Designing a nanobody against a tetratricopeptide repeat protein

The target is a tetratricopeptide repeat protein from Fischerella thermalis, or possibly one domain of it. The binding site is a mostly helical face where hydrophobic side chains lie beside charged and polar ones. All structures and binding outcomes here are computational estimates, and none has been measured.

Target sequence: MNRGIAYYRQGKYDLAIADYNQTLSINSKSVDAYINRGIAYRRQGKYKLAIADYHRAISFTNTTCHTAFYQNKSDHT

Starting nanobody: EVQLVESGGGLVQPGGSLRLSCAASGRTFSIFIMGWFRQAPGQEREFVALIDLDTGVTDYSDSAKGRFTISRDNAKNTVYLQMNSLKPEDTGVYFCAALTYGPNRPMYWGQGTQVTVSS

This is the structural model for those sequences.
């Protein structure tokens, strides 16, 4: 993933996406990789692919930074 | 920080319509994606719709296509979900979500609004 970020900063979006794809082959629920790939797709004008990646990232972020309800418990930690 | 507040939920008969609102406040300049997810009792949270706030590009779940429309009012930092032709299987808590640029909190969730479609 770090190499993909460097490619993105150079404007080499195809190479960035290839590295993000490799990250996702190892961890198919990597929120950071989906967000980064979506942002790269968006810079390529591939807006439908970008929004699909954002959808996946949001779906997997449930456990760390979200404030969603719990049936019988509050998450206040 | 960003806060999201949903409204517009309620009880409706099958075939009816509801319009949900999600108002964002706080550091809203960093939000670039907003959308809706829902959760029925005993089920996992399910994607409904997303919108890119800059381009207006949308994405919908299969169950939402043709019945639900997501829209935005950027001046009010608000997105809407127009739900038509509601069915009992649409019953659940509808959560607003926002994806932001930023190192600390890339996304936020609202507390949810209940939608009940009673046959």
């Amino acid at each position: 993933m770090n190499r993909g970020i460097a490619y993105y900063r150079q404007g080499k979006y195809d190479l960035a996406i290839a590295d993000y794809n490799q990250t996702l082959s190892i961890n198919s629920k990597s929120v950071d990789a989906y967000i980064n790939r979506g942002i790269a797709y968006r810079r390529q004008g591939k807006y439908k692919l970008a929004i699909a990646d954002y959808h996946r990232a949001i779906s997997f972020t449930n456990t760390t930074c979200h404030t969603a309800f719990y049936q019988n418990k509050s998450d206040h930690t | 920080e960003v806060q999201l507040v949903e409204s517009g939920g309620g009880l409706v008969q099958p075939g009816g319509s509801l319009r949900l609102s999600c108002a964002a406040s706080g550091r809203t300049f960093s939000i670039f994606i907003m959308g809706w997810f829902r959760q029925a009792p005993g089920q996992e949270r399910e994607f409904v719709a997303l919108i890119d706030l800059d381009t207006g590009v949308t994405d919908y779940s299969d169950s939402a296509k043709g019945r639900f429309t997501i829209s935005r009012d950027n001046a009010k930092n608000t997105v809407y979900l127009q739900m038509n032709s509601l069915k009992p299987e649409d019953t659940g808590v509808y959560f607003c979500a926002a994806l932001t640029y930023g190192p600390n909190r890339p996304m936020y969730w609202g507390q949810g609004t209940q939608v009940t479609v009673s046959s």

Residues are numbered sequentially along each chain, not by an antibody scheme. Every change is in the nanobody, whose binding loops are CDR1, CDR2 and CDR3. Each trial is made on, and compared with, the best design so far, called the template.

Trial 1. Asp52 in CDR2 forms a salt bridge with target Arg42, and Met107 in CDR3 rests on target Ile58 and Thr61. What does Asp52Gln + Met107Ile do?

Result: The pair is predicted to be damaging, and the template stays. No reliable pose emerges. Losing the charge that pairs with the arginine may matter, but the two changes cannot be separated.

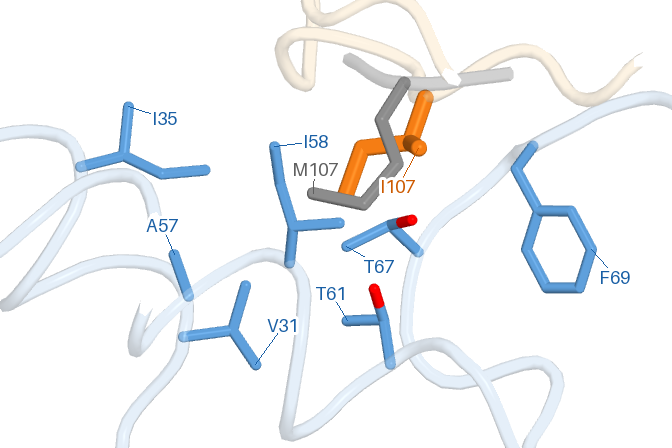
Met107Ile near target Ile58 and Thr61, with the old side chain gray, the new one orange and target residues blue. Dashes in these pictures mark polar contacts in a single prediction; the text counts only contacts that most of the models share.

Trial 2. Ile33 in CDR1 lies against target Tyr54, Asp54 in CDR2 touches and forms a salt bridge with target Arg42, and Met107 meets target Ile58 and Thr61. How does Ile33Val + Asp54Glu + Met107Pro fare?

Result: Predicted affinity rises, and this becomes the template. Val33 and Pro107 keep the same partners, Glu54 keeps the salt bridge, and a shifted pose brings Thr55 against target Arg42. Proline may stiffen CDR3, though no single change can be credited.

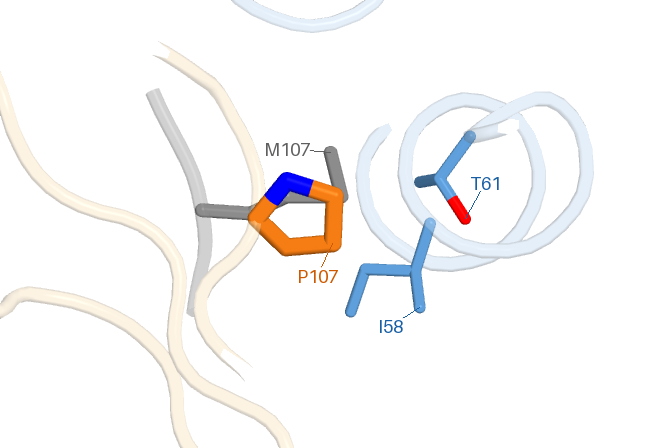
Met107Pro beside target Ile58 and Thr61, with the old binder overlaid on the new pose.

Trial 3. In CDR2, Glu54 pairs with target Arg42, Thr55 touches target Arg42 and Tyr47, and Val57 touches that same tyrosine. What follows from Glu54Asp + Thr55Asn + Val57Thr?

Result: The set is predicted to be neutral and is not kept. Asp54 retains the salt bridge, Asn55 touches only the tyrosine, and Thr57 adds target Lys48 and Ile51. Gains and losses may cancel.

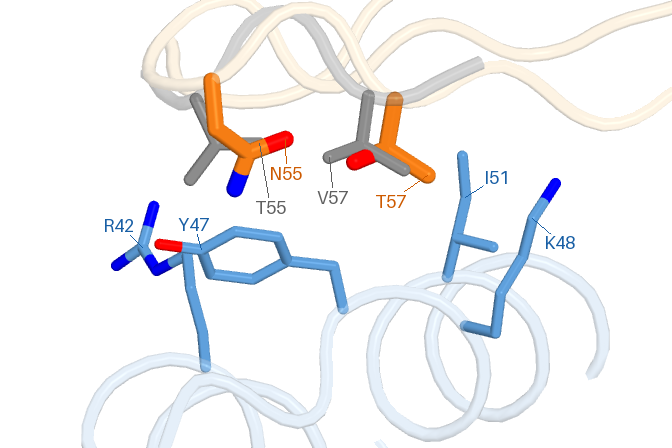
Val57Thr and Thr55Asn among target Arg42, Tyr47, Lys48 and Ile51.

Trial 4. Thr58 in CDR2 only grazes target Ile51. Does Thr58Ile matter?

Result: It is predicted to be advantageous and joins the template. The isoleucine still only grazes its neighbour, so its own contacts do not explain the gain. Elsewhere, framework Phe37 meets target His55, Val57 meets target Ile51, and Glu54 trades its salt bridge for packing against target Arg42. The effect may be indirect.

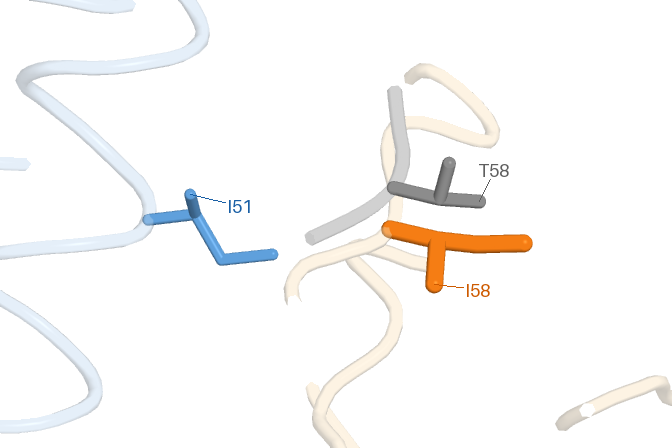
Thr58Ile next to target Ile51.

Trial 5. Asp52 now makes only glancing contact with target Arg42, Ile51 and Tyr54. What happens with Asp52Ala?

Result: Predicted affinity falls, so Asp52 stays. Alanine just brushes target Ile51, and Glu54 returns to a salt bridge with target Arg42. An acid near that arginine may help even without a steady bridge of its own.

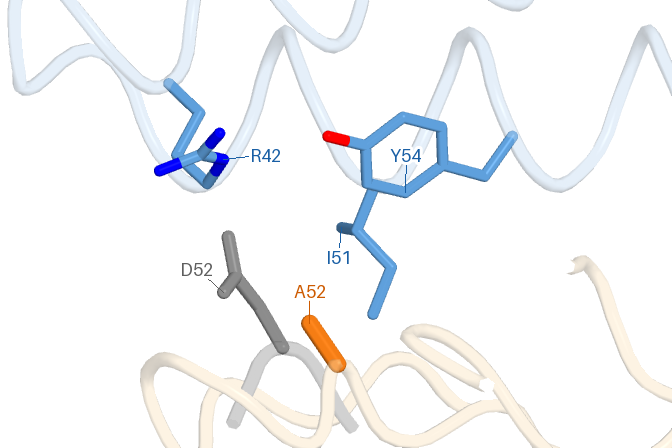
Asp52Ala with target Arg42, Ile51 and Tyr54.

Trial 6. Val33 sits against the ring of target Tyr54. How does Val33His compare?

Result: It is predicted to be severely deleterious and is dropped. The binder cannot be placed with confidence. A larger, more polar ring probably fits poorly where valine or isoleucine can sit.

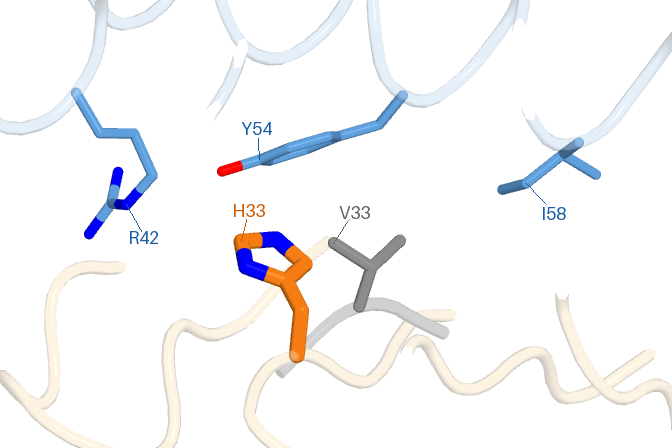
Val33His near target Arg42, Tyr54 and Ile58.

Trial 7. Leu50 in CDR2 contacts target Ile51, Tyr54, His55 and Ile58. Tyr101 in CDR3 lies on target Ile39 and hydrogen-bonds to target Arg42. What comes of Leu50Pro + Tyr101Asp?

Result: The pair is predicted to destabilize the complex greatly, and the template holds. There is no dependable pose. Both changes remove hydrophobic surface, and proline may also distort its strand.

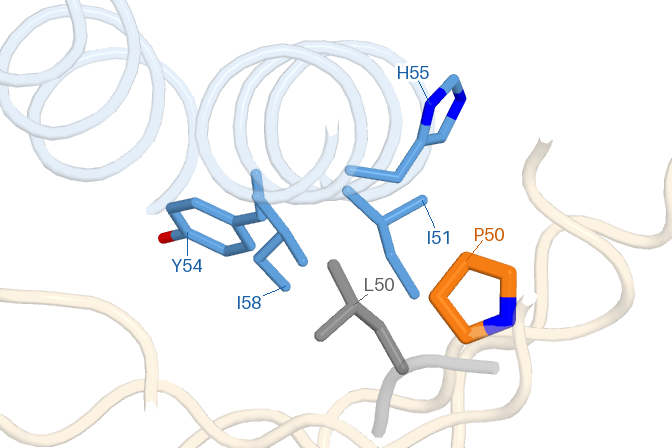
Leu50Pro facing target Ile51, Tyr54, His55 and Ile58.

Trial 8. Leu50 has those same partners, while Glu54 leans on target Arg42. What about Leu50Asp + Glu54Ile?

Result: Predicted affinity falls steeply, and neither change is kept. The pose is uncertain. Burying a charge in a largely hydrophobic patch is probably costly, and an acid near the arginine is lost too.

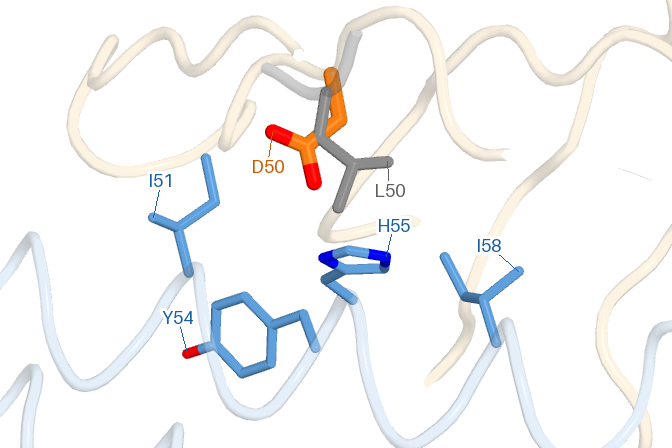
Leu50Asp overlaid on the template's pose, with target Ile51, Tyr54, His55 and Ile58.

Trial 9. The nanobody's Ile51 and Ile58, both in CDR2, each brush target Ile51, and Tyr101 engages target Ile39 and Arg42. How does Ile51Pro + Ile58Ala + Tyr101His do?

Result: This is predicted to be highly damaging and is set aside. No convincing pose is found. Proline could disturb the base of CDR2, and histidine lacks tyrosine's reach, but the cause is unresolved.

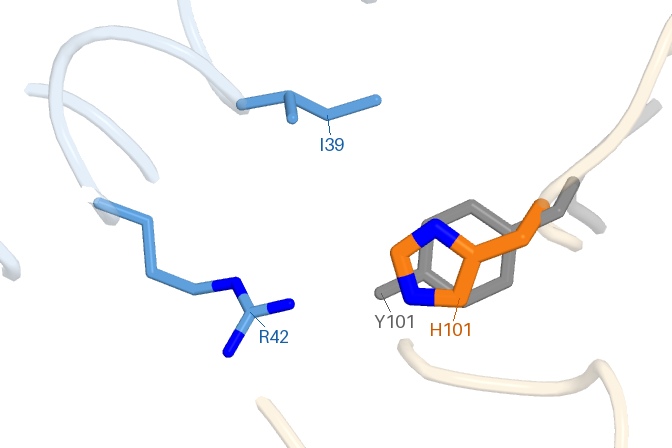
Tyr101His beside target Ile39 and Arg42.

Trial 10. Leu50 nestles among target Ile51, Tyr54, His55 and Ile58. What does Leu50Gly do alone?

Result: A large drop in affinity is predicted, so leucine remains. Glycine scarcely reaches target Ile51. The pose shifts, and Phe32, Thr55 and Val57 each lose a contact. Asp52 and Glu54 both gain salt bridges to target Arg42, and Phe37 reaches target Ser59, yet these apparently cannot replace the leucine's packing.

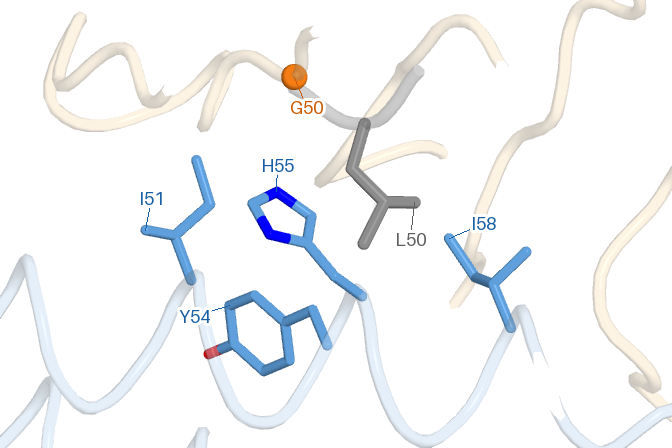
Leu50Gly opposite target Ile51, Tyr54, His55 and Ile58.

Trial 11. In CDR3, Leu99 contacts target Ile35, Tyr54 and Ile58, while Arg105 touches target Ile35 and hydrogen-bonds to target Asn36. What is the effect of Leu99Asp + Arg105Thr?

Result: The pair is predicted to be strongly deleterious and is discarded. It yields no trustworthy pose. A carboxylate among hydrophobic neighbours is a likely cause, although it is not tested alone.

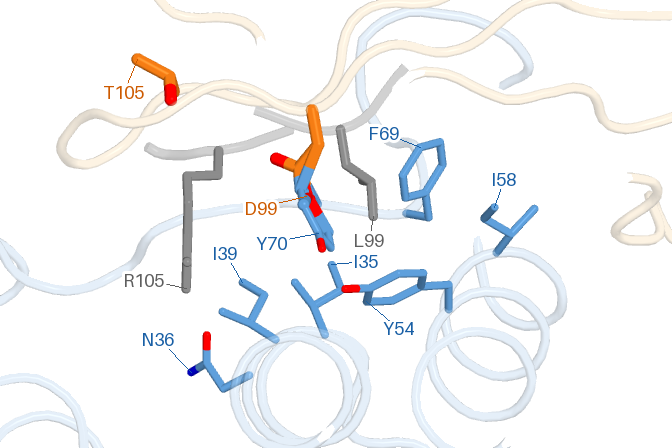
Leu99Asp and Arg105Thr near target Ile35, Asn36, Tyr54 and Ile58.

Trial 12. Phe32 in CDR1 spans target Ile39 and Tyr54, and Tyr101 contacts target Ile39 and Arg42. Where does Phe32Tyr + Tyr101Glu lead?

Result: Predicted affinity falls sharply, leaving the template unchanged. Tyr32 keeps only target Tyr54, and Glu101 finds no lasting partner. In the shifted pose, Asp52 bridges to target Arg42, but Thr55 and Leu99 each lose a contact. Uncovering target Ile39 probably contributes.

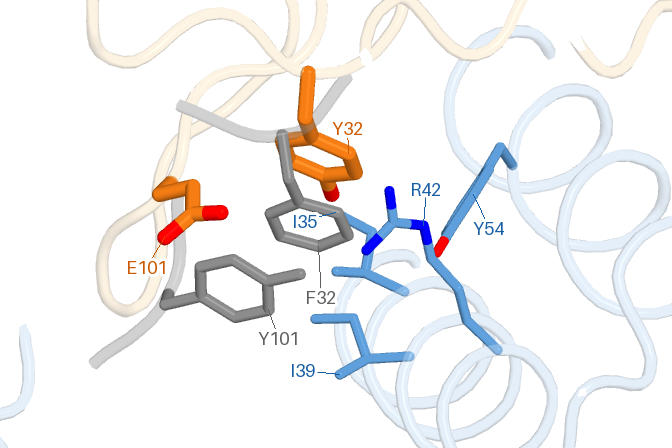
Phe32Tyr and Tyr101Glu with target Ile35, Ile39, Arg42 and Tyr54.

Trial 13. Tyr101 rests on target Ile39 and hydrogen-bonds to target Arg42. What does removing its hydroxyl with Tyr101Phe do?

Result: The change is predicted to destabilize the complex, so tyrosine stays. Phenylalanine still covers the isoleucine but loses the hydrogen bond, which suggests that the hydroxyl itself is useful.

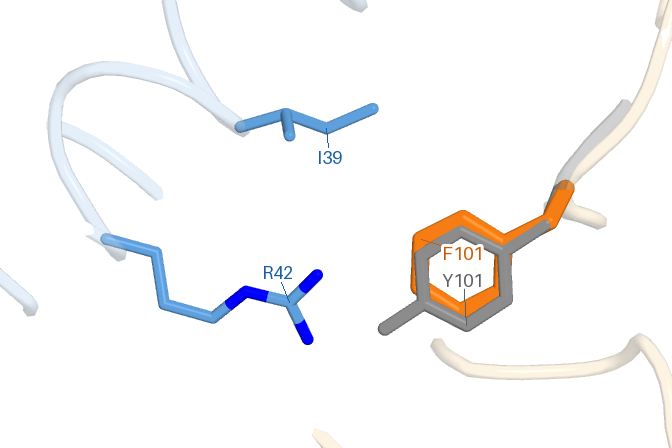
Tyr101Phe by target Ile39 and Arg42, with the old binder overlaid on the new pose.

Trial 14. Ala97 in CDR3 lightly touches target Ile58, and Leu99 meets target Ile35, Tyr54 and Ile58. How does Ala97Arg + Leu99Phe turn out?

Result: It is predicted to be very damaging and is not adopted. No clear pose forms. Both side chains grow and may crowd the surface around target Ile58.

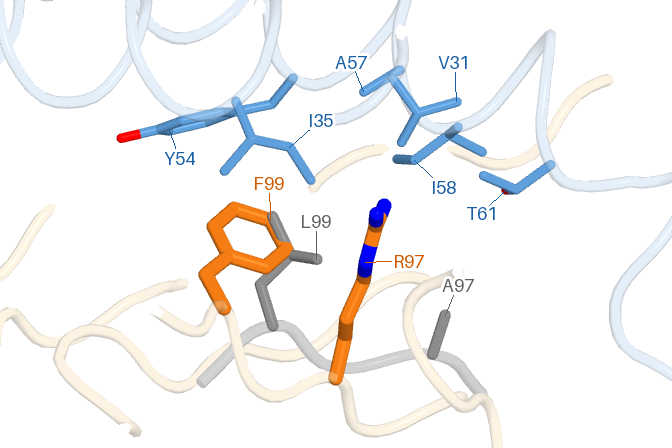
Leu99Phe and Ala97Arg near target Ile35, Tyr54, Ala57 and Ile58.

Trial 15. Leu50 and Leu99 both contact target Tyr54 and Ile58. The first also reaches target Ile51 and His55, and the second target Ile35. What about Leu50Ile + Leu99Phe?

Result: Predicted affinity falls a long way, and the template stands. Ile50 loses target Ile58, while Phe99 adds target Ala57. The pose moves, giving Asp52 a salt bridge to target Arg42 but taking Tyr101 off target Ile39. Shape seems to matter as well as hydrophobicity.

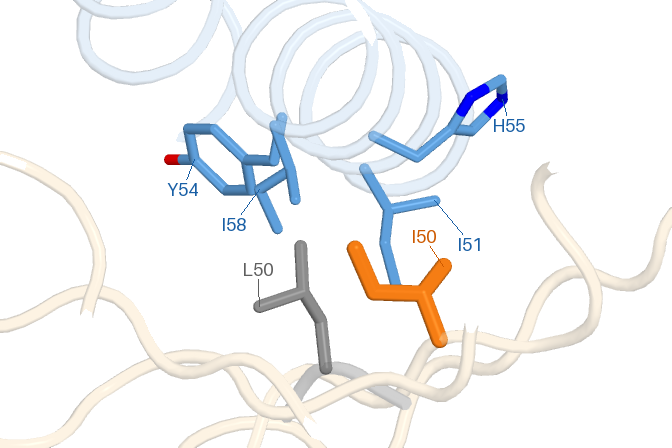
Leu50Ile with target Ile51, Tyr54, His55 and Ile58.

Trial 16. Glu54 touches target Arg42, Leu99 lies among target Ile35, Tyr54 and Ile58, and Gly102 in CDR3 has no consistent contact. What does Glu54Asp + Leu99Arg + Gly102Ser bring?

Result: The set is predicted to be severely deleterious and is left behind. Its pose is unreliable. Since Asp54 was tolerated in trial 3, a long, charged side chain at 99 is a likelier cause, though Ser102 could also alter the loop.

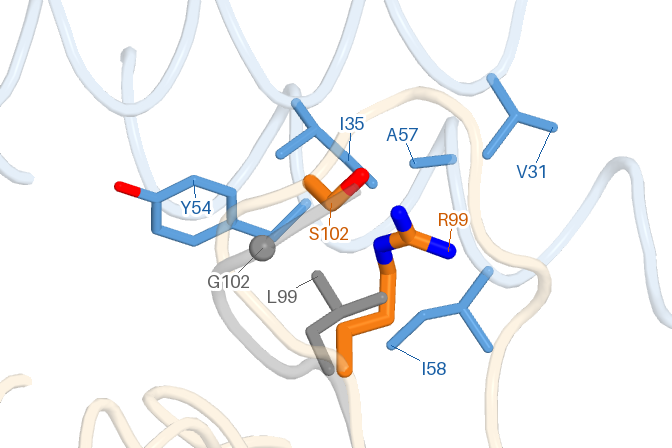
Leu99Arg and Gly102Ser overlaid on the template's pose, near target Ile35, Tyr54 and Ile58.

Trial 17. Leu99 contacts target Ile35, Tyr54 and Ile58, and Arg105 engages target Ile35 and Asn36. How does Leu99Ile + Arg105Ile fare?

Result: The pair is predicted to be beneficial and becomes the template. Ile99 keeps the same partners. Ile105 gives up the hydrogen bond and only skims target Asp32 and Ile35, while Pro103 gains target Thr77. CDR3 may settle more snugly, but neither change is isolated.

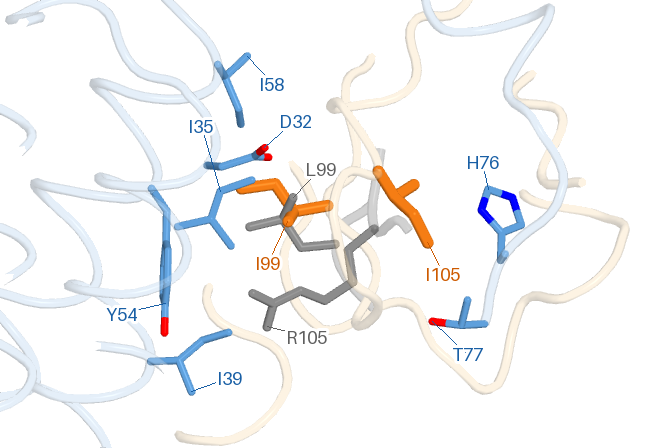
Leu99Ile and Arg105Ile with target Asp32, Ile35, Tyr54, Ile58 and Thr77.

Trial 18. Phe32 covers target Ile39 and Tyr54, Thr55 touches target Arg42 and Tyr47, and Ile105 skims target Asp32 and Ile35. What follows from Phe32Leu + Thr55Ile + Ile105Val?

Result: This is predicted to destabilize the complex greatly and is not kept. Leu32 loses target Tyr54, Ile55 loses target Arg42, and Val105 stays marginal. The pose shifts and Pro103 leaves target Thr77. Asp52 and Glu54 both bridge to the arginine, again apparently without making up for lost packing.

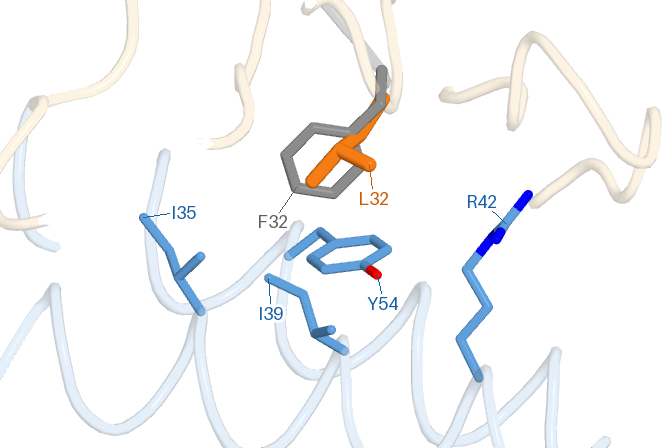
Phe32Leu near target Ile35, Ile39, Arg42 and Tyr54.

The best design comes from trial 17 and carries Ile33Val + Asp54Glu + Thr58Ile + Leu99Ile + Arg105Ile + Met107Pro. Its interface is modelled with confidence, and its predicted binding is far better than that of the starting nanobody.

Final nanobody: EVQLVESGGGLVQPGGSLRLSCAASGRTFSIFVMGWFRQAPGQEREFVALIDLETGVIDYSDSAKGRFTISRDNAKNTVYLQMNSLKPEDTGVYFCAAITYGPNIPPYWGQGTQVTVSS

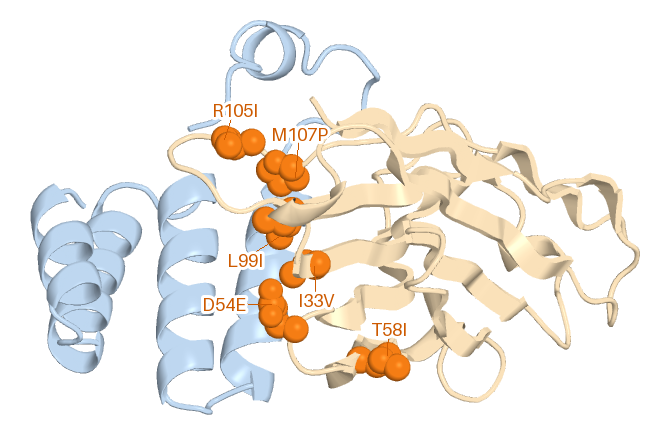
The final complex, with the target pale blue, the binder pale orange and side chains that differ from the start as orange spheres.

The predictions favor close hydrophobic packing over target Ile35, Ile39, Ile51, Tyr54 and Ile58. In the nanobody, that means leucine at 50, isoleucine or leucine at 99, a compact aliphatic residue at 33 and phenylalanine at 32, although the evidence for 32 and 99 comes from combined changes. Framework Phe37, Phe47 and Trp109, together with Pro107, extend the contact over target His55, Ile58 and Thr61. Isoleucine at 58 is favored despite making little direct contact.

Around target Arg42, the predictions favor tyrosine at 101, with both its ring and its hydroxyl, and aspartate at 52, while either acid appears acceptable at 54. They disfavor histidine at 33, glycine at 50, and combinations that put proline or charge at 50, or bulk or charge at 99. Extra salt bridges are not predicted to compensate when the hydrophobic fit is lost.